Biochemist: The target is a phage tail assembly protein from Sphingomonadaceae: MSKIDEIPDELVITLRKPVEHGGETYTELKLKEPTAGQLLEIDKHDGRAADVFSVSLIAGIPKGAIEKIGARDLIKGARYIASFLAEDPPTGVAS

The starting design is an 81-residue minibinder: MSLRELARWYLRQILRWARKNVFVAMIYFERFAERFKEYGDDDDEDDLEEVIEVIERYSRYGSEEIIREMIRLLRRIIRRR

Predicted starting complex, target first:
Amino acid sequence: MSKIDEIPDELVITLRKPVEHGGETYTELKLKEPTAGQLLEIDKHDGRAADVFSVSLIAGIPKGAIEKIGARDLIKGARYIASFLAEDPPTGVAS
Amino acid sequence: MSLRELARWYLRQILRWARKNVFVAMIYFERFAERFKEYGDDDDEDDLEEVIEVIERYSRYGSEEIIREMIRLLRRIIRRR
Repeated sequence: MSKIDEIPDELVITLRKPVEHGGETYTELKLKEPTAGQLLEIDKHDGRAADVFSVSLIAGIPKGAIEKIGARDLIKGARYIASFLAEDPPTGVAS
Repeated sequence: MSLRELARWYLRQILRWARKNVFVAMIYFERFAERFKEYGDDDDEDDLEEVIEVIERYSRYGSEEIIREMIRLLRRIIRRR
């Protein structure tokens, strides 16, 4: 069974503390597999900035709001998105 | 694929991703751990326990220090082969 097949199609993270930004209140992150175009945009960023940017892009929530969420929620979201980027090793290096 | 060859492959991926996206590096290490558990023998028990310990520590926080520990541990496993 492939690890990619085990990744849920959607992850909903209920924020530990709701955040307010631009007159909106955000209570959850809804994340799903990035499109190829979204991967191209994510690839332009590195490190923690990429974590914030990718969660913002995939959840469809302004970056300013994502900057206010708790670290545990960010890490959970960023890890979910990152799971789509890891590959399997080649089959049979020495058969 | 030998366990040594597998460990080398995962180490390359972790080194590639460590500065770009720590979570990708961590995911590769976790996948290595699953393969190590599957293919390791009784002589690997101490190393396996240490691999699991590293994973448990960083599941809360990604850090550059934990990445360095993953690299050191993988290099040790490769060297022993």

Where do they meet?

Structural biologist: Binder helix 2 lies along the target helix carrying I75, A78, R79, A82 and S83, and also reaches target D51 and K3. Binder helix 1 meets target L85 and the loop around D88, P89 and P90. All structures and binding outcomes here come from computation, with nothing measured.

Biochemist: The first step is Y28→W/R31→E/G62→Y. Binder Y28 rests on target A86 and E87, hydrogen-bonding to the E87 backbone. R31 pairs with target D88, and G62 has no stable contact. Is predicted binding preserved, improved or reduced?

Structural biologist: Greatly reduced, so the starting design remains the baseline. The complex can't be modelled reliably, but a glutamate near acidic D88 and the loss of the tyrosine hydroxyl are plausible causes.

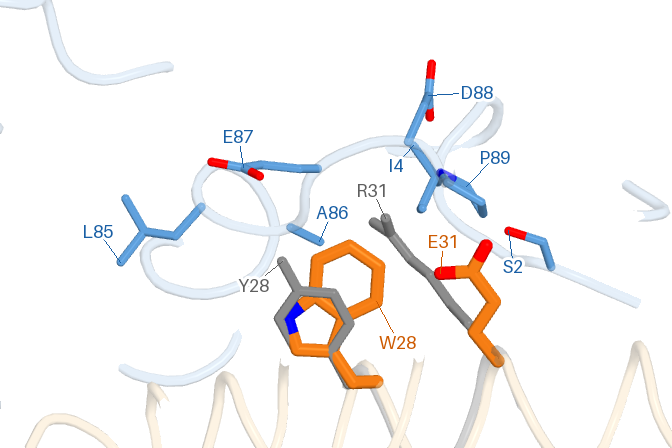
Binder R31→E and Y28→W near target A86, E87 and D88, with old side chains gray, new ones orange and target residues blue. Only one of the repeated predictions is pictured each time, with dashes for its possible hydrogen bonds; the text counts only contacts that most of the models share.

Biochemist: Next is F23→Y/M26→F/R31→W. Binder F23 sits against target D51, I75, A78 and R79, M26 has no lasting contact, and R31 has its salt bridge to D88. Does this reduce predicted affinity?

Structural biologist: No, it raises it, and this becomes the baseline. Y23 keeps the ring's packing and adds hydrogen bonds to target R48 and D51, suggesting that a hydroxyl suits this pocket's polar edge. W31 lies against target K3 and A86, while F26 stays unengaged and binder K20 loses its links to target D43 and D46. No mutation can be credited alone.

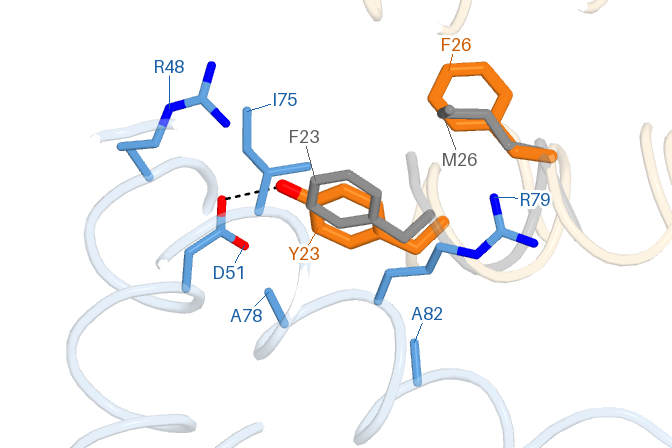
Binder F23→Y and M26→F with target R48, D51, I75 and R79.

Biochemist: Binder I27 now leans on target R79 and S83, while loop residue G62 is free. Would you expect I27→V/G62→P to destabilise the complex?

Structural biologist: Yes, it is likely destabilised, and the baseline stays. V27 keeps both partners and P62 reaches target I75, though Y23 loses touch with target A82. Proline may strain the loop, but the contacts offer no clear explanation.

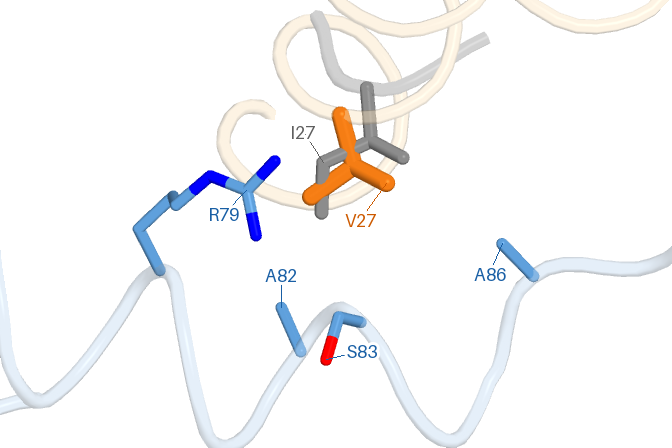
Binder I27→V beside target R79 and S83.

Biochemist: I27→V/I66→T changes the same residue against R79 and S83, plus binder I66, which has no regular target partner. Does it improve predicted binding, or is it a liability?

Structural biologist: It's a liability and is dropped. V27 retains only S83, and T66 stays off the target. A polar threonine might disturb helix 4's packing within the binder, though the valine could also contribute.

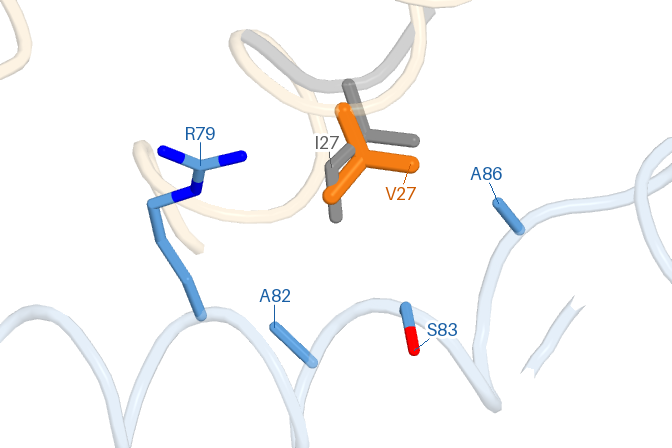
Binder I27→V with target R79, A82, S83 and A86.

Biochemist: Binder R16 grazes target E87, and Y28 contacts A86 and the E87 backbone. Is R16→P/Y28→K predicted to bind more tightly or more loosely than the baseline?

Structural biologist: Far more loosely, with no dependable docked structure. Proline probably disrupts helix 1, and lysine lacks the flat ring that rests on A86.

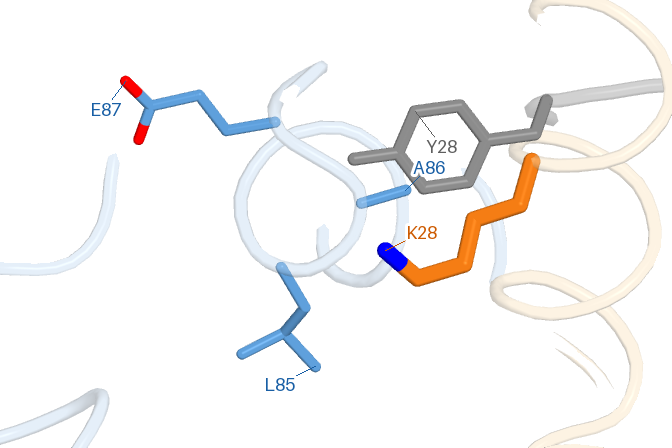
Binder Y28→K near target L85, A86 and E87.

Biochemist: Binder Y23 fills its pocket and hydrogen-bonds to target R48 and D51, while E30 pairs with target R79. True or false: the predictions favor Y23→R/E30→Q over the baseline.

Structural biologist: False; they strongly disfavor it. R23 forms a salt bridge with D51, but brings positive charge close to R48 and gives up packing on I75 and R79. Neutral Q30 no longer holds R79. The new charge pair apparently can't cover those losses.

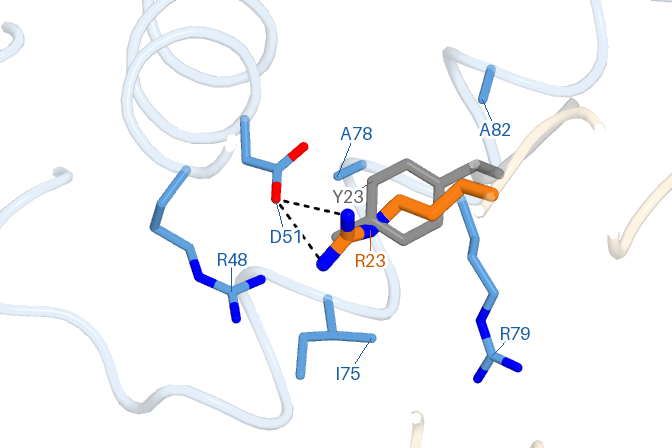
Binder Y23→R among target R48, D51, I75 and R79.

Biochemist: In helix 1, L6 touches target P89 and W17 touches target L85. What happens to predicted binding with L6→W/W17→L?

Structural biologist: It falls sharply. W6 only skims target P90 and G92, and L17 loses L85. Both positions remain hydrophobic, so size and shape probably matter here.

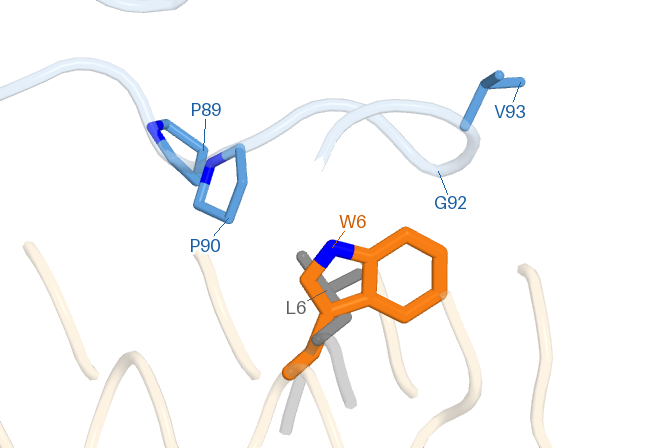
Binder L6→W beside target P89, P90, G92 and V93.

Biochemist: Y28→V/E30→G replaces the tyrosine at target A86 and E87 and the glutamate paired with R79. Does it lower predicted affinity?

Structural biologist: Yes, by a lot. V28 still touches A86 but can't hydrogen-bond to the E87 backbone through its side chain, and G30 loses the salt bridge. Glycine may also loosen helix 2.

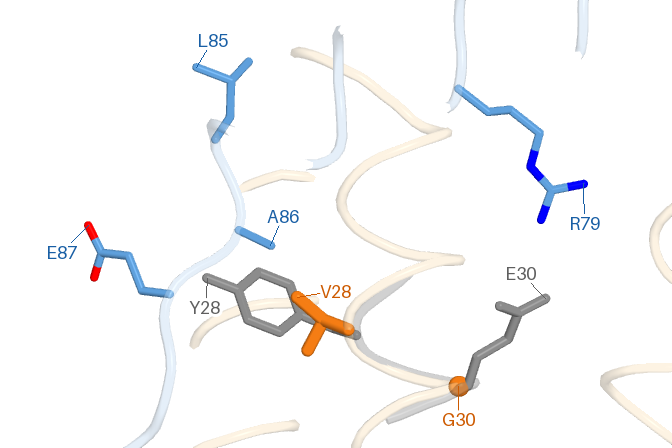
Binder Y28→V and E30→G near target R79, A86 and E87.

Biochemist: Binder W31 lies on target K3 and A86, G40 has no consistent partner, and Y58 hydrogen-bonds to target R79. Would you expect W31→Q/G40→E/Y58→R to weaken the complex?

Structural biologist: Yes, it is likely much less stable. Q31 only brushes K3, A86 and E87, E40 finds no partner, and R58 puts a positive charge beside R79. Lost aromatic packing and charge repulsion could both contribute.

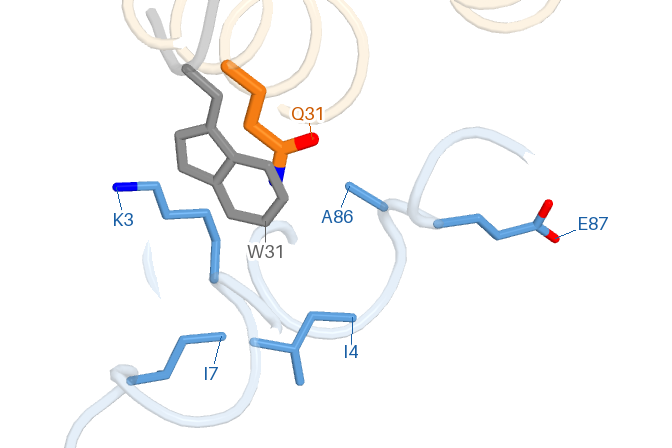
Binder W31→Q near target K3, A86 and E87.

Biochemist: Binder N21, in the loop before helix 2, lightly touches target A82 and L85, and I27 rests on R79 and S83. Is N21→F/I27→Q a predicted gain or a liability?

Structural biologist: A serious liability, with no trustworthy binding arrangement to inspect. A bulky ring might reshape the loop, and glutamine may be too polar for the packing at 27.

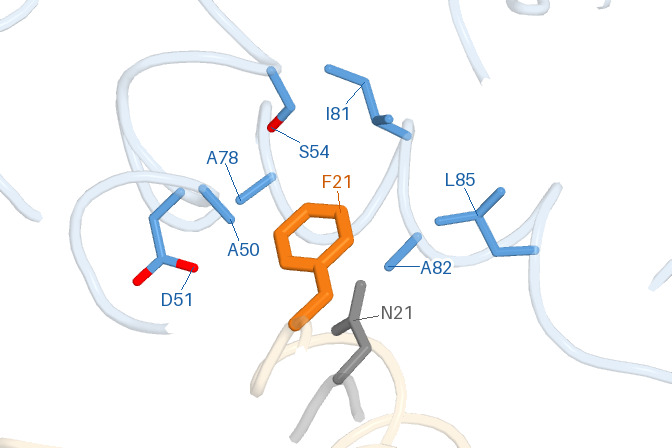
Binder N21→F near target D51, A82 and L85.

Biochemist: Now I27→D/E30→R/R35→L. Binder I27 and E30 both engage target R79, I27 also meets S83, and R35 just reaches P89 and A94. Is modelled binding tighter or looser?

Structural biologist: Much looser. D27 keeps only a faint contact with S83, and neither R30 nor L35 holds the target. R79 seems to prefer a nonpolar neighbor at 27 and an opposite charge at 30.

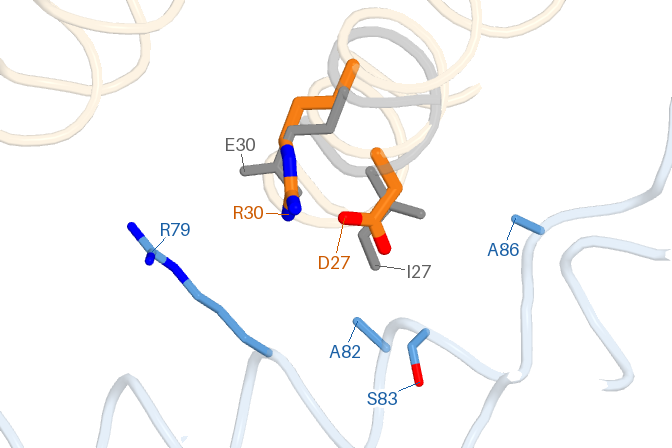
Binder I27→D and E30→R near target R79 and S83.

Biochemist: I27→V/R35→D again changes the isoleucine on R79 and S83 and the arginine skirting P89 and A94. True or false: it favors predicted binding.

Structural biologist: True, and it is the new baseline. V27 keeps both contacts, D35 forms a salt bridge with target K3, and W31 gains P89 as L6 loses it. Since I27→V also appears in designs that fare worse, the new charge pair is the likelier cause, though it isn't tested alone.

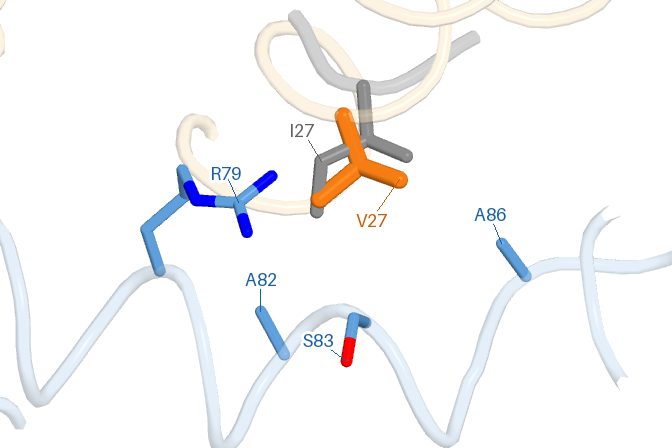
Binder I27→V against target R79 and S83.

Biochemist: Binder Y23 hydrogen-bonds to target R48 and D51, W31 covers K3, A86 and P89, and D35 pairs with K3. Does Y23→F/W31→H/D35→Q preserve, improve or reduce predicted binding?

Structural biologist: It reduces it greatly. F23 keeps the packing without the hydrogen bonds, the smaller H31 retains only K3, and Q31's neighbor site follows the same trend, with Q35 trading the salt bridge for a glancing touch on P89. Binder K20 regains target D43 and D46, apparently without making up the difference.

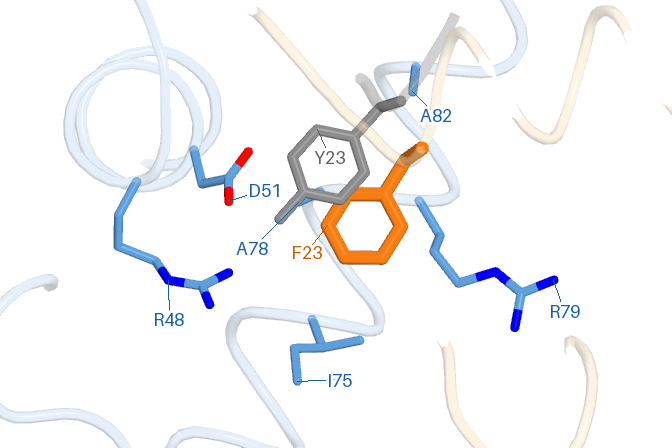
Binder Y23→F among target R48, D51, I75 and A78.

Biochemist: I67 and L73, in binder helix 4, make no sustained target contact. Does I67→V/L73→E reduce computed affinity?

Structural biologist: No, it leaves it about the same, and the baseline is unchanged. Neither new residue engages the target, which probably explains the tolerance.

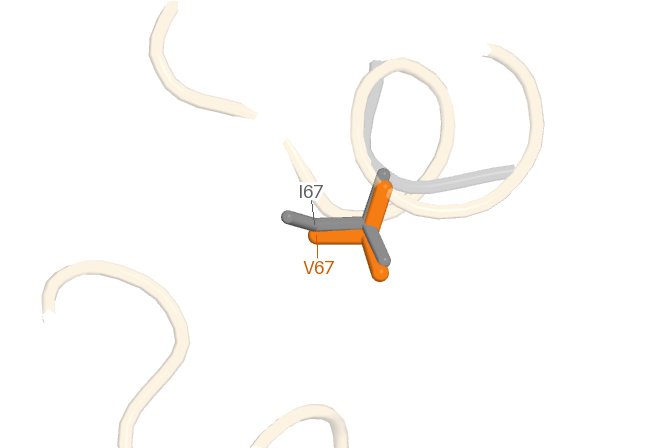
Binder I67→V, with no target residue close enough to be drawn.

Biochemist: Binder Q13 and E64 lack stable partners, and Y58 now only grazes target I75 and R79. Would you expect Q13→K/Y58→F/E64→R to destabilise the complex?

Structural biologist: No, it is likely stabilised, and this becomes the baseline. K13 forms a salt bridge with target E87, and binder F26 settles against R79. F58 just brushes I75, and R64 stays clear. Matching the acidic loop with lysine is a plausible reason, but the mutations aren't separated.

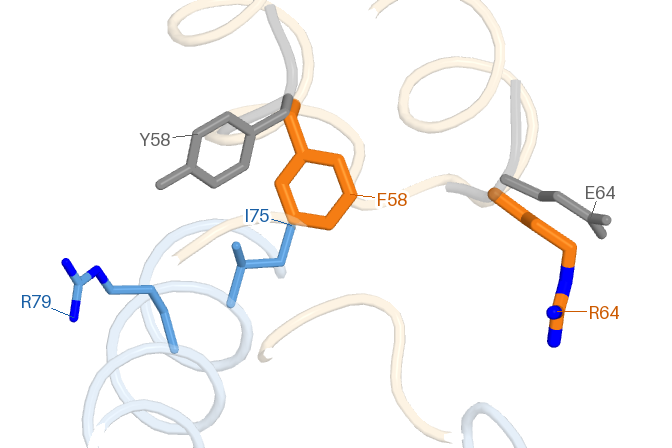
Binder Y58→F and E64→R with target I75 and R79.

Biochemist: Binder M1 rests on target P90. N21 lightly touches A82 and L85, as Y61 does R48 and I75. Does M1→L/N21→Y/Y61→P help or hurt predicted binding?

Structural biologist: It hurts, so it isn't kept. L1 adds target V93 and a backbone hydrogen bond to A94. Y21 packs against A50, D51, A82 and L85 and hydrogen-bonds to S54 and the A78 backbone, while P61 makes no contact. But Y23 loses its hydrogen bonds to R48 and D51, and W17 leaves L85. The new contacts may displace more valuable ones.

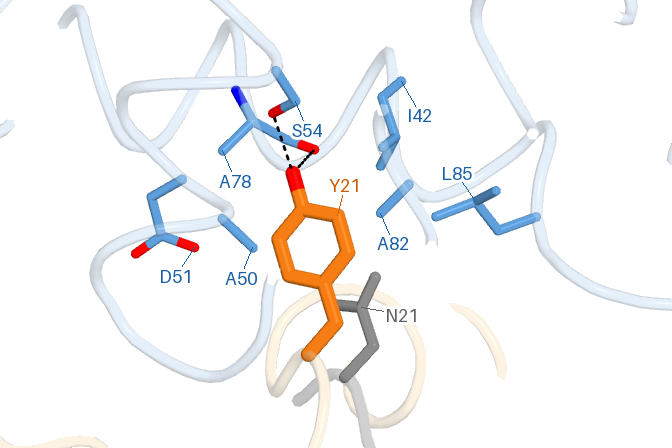
Binder N21→Y among target A50, D51, S54, A82 and L85.

Biochemist: Binder L6 now touches target V93, V27 sits on R79 and S83, and Y28 holds A86 and the E87 backbone. Is L6→F/V27→I/Y28→M predicted to bind more tightly or more loosely?

Structural biologist: Far more loosely. F6 reaches P89 as well as V93, and I27 keeps the same partners. M28 lies against A86 and E87 without the hydrogen bond, and W31 loses P89. I suspect the missing tyrosine, since every design replacing it fares badly, though always alongside other mutations.

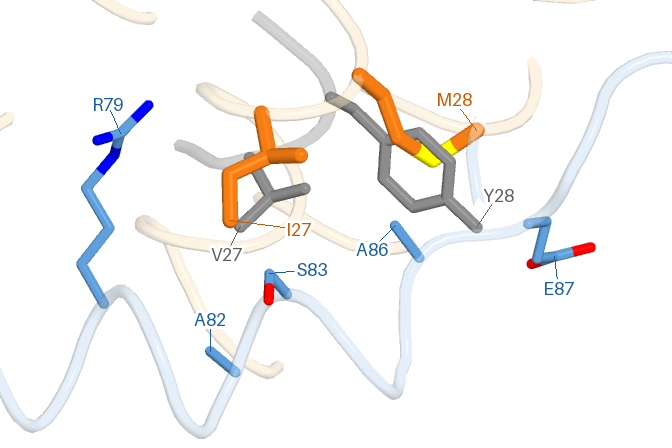
Binder V27→I and Y28→M near target R79, S83, A86 and E87.

Biochemist: Binder M1 and Y10 rest on target P90 and P89 respectively. E34 pairs with target K3 but lies close to acidic E6. True or false: M1→Y/Y10→A/E34→F favors predicted binding.

Structural biologist: False; it strongly disfavors it, and no reliable complex emerges. Alanine removes the ring that meets P89, and phenylalanine can't form a salt bridge with K3, which may outweigh any relief near E6.

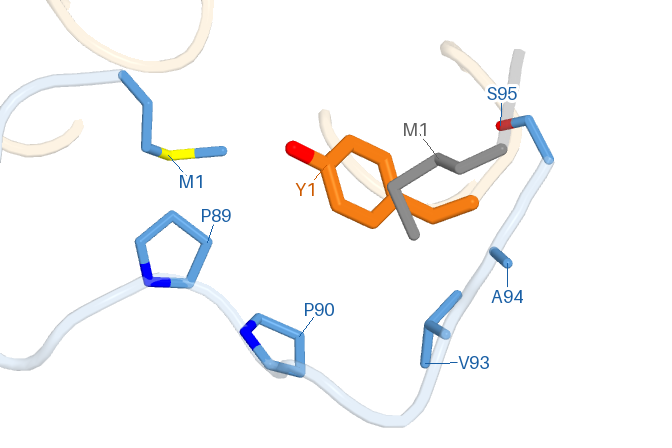
Binder M1→Y near target P89, P90 and V93.

Biochemist: Which design comes out best overall?

Structural biologist: The one carrying Q13→K/F23→Y/M26→F/I27→V/R31→W/R35→D/Y58→F/E64→R. It has a confidently modelled interface and is predicted to bind far better than the start.

Its sequence is: MSLRELARWYLRKILRWARKNVYVAFVYFEWFAEDFKEYGDDDDEDDLEEVIEVIERFSRYGSREIIREMIRLLRRIIRRR

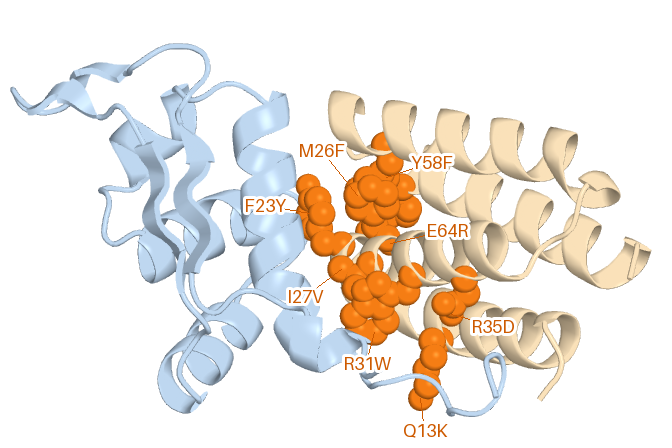
The whole final complex, with the target pale blue, the binder pale orange and side chains that differ from the start as orange spheres.

Biochemist: What does this target want from a binder?

Structural biologist: The predictions favor a helix 2 that combines aromatic packing with well-placed hydrogen bonds. Binder Y23 fills the pocket by target I75, A78 and R79 while bonding to R48 and D51. Y28 holds A86 and the E87 backbone, and W31 spans K3, A86 and P89. Between them, compact nonpolar residues suit 24 and 27, with either valine or isoleucine workable at 27. From helix 1, W9 and Y10 cover the proline loop and W17 meets L85.

They also favor complementary charges: binder E30 for target R79, E34 and D35 for K3, and K13 for E87. They disfavor designs that put positive charge near R48 or R79, make 27 polar, replace Y23 or Y28, shrink W31, or introduce proline or glycine into the contacting helices. Bulk at 21 also looks unfavorable, even when it adds contacts. Because the mutations come in groups, each single-position preference remains an inference.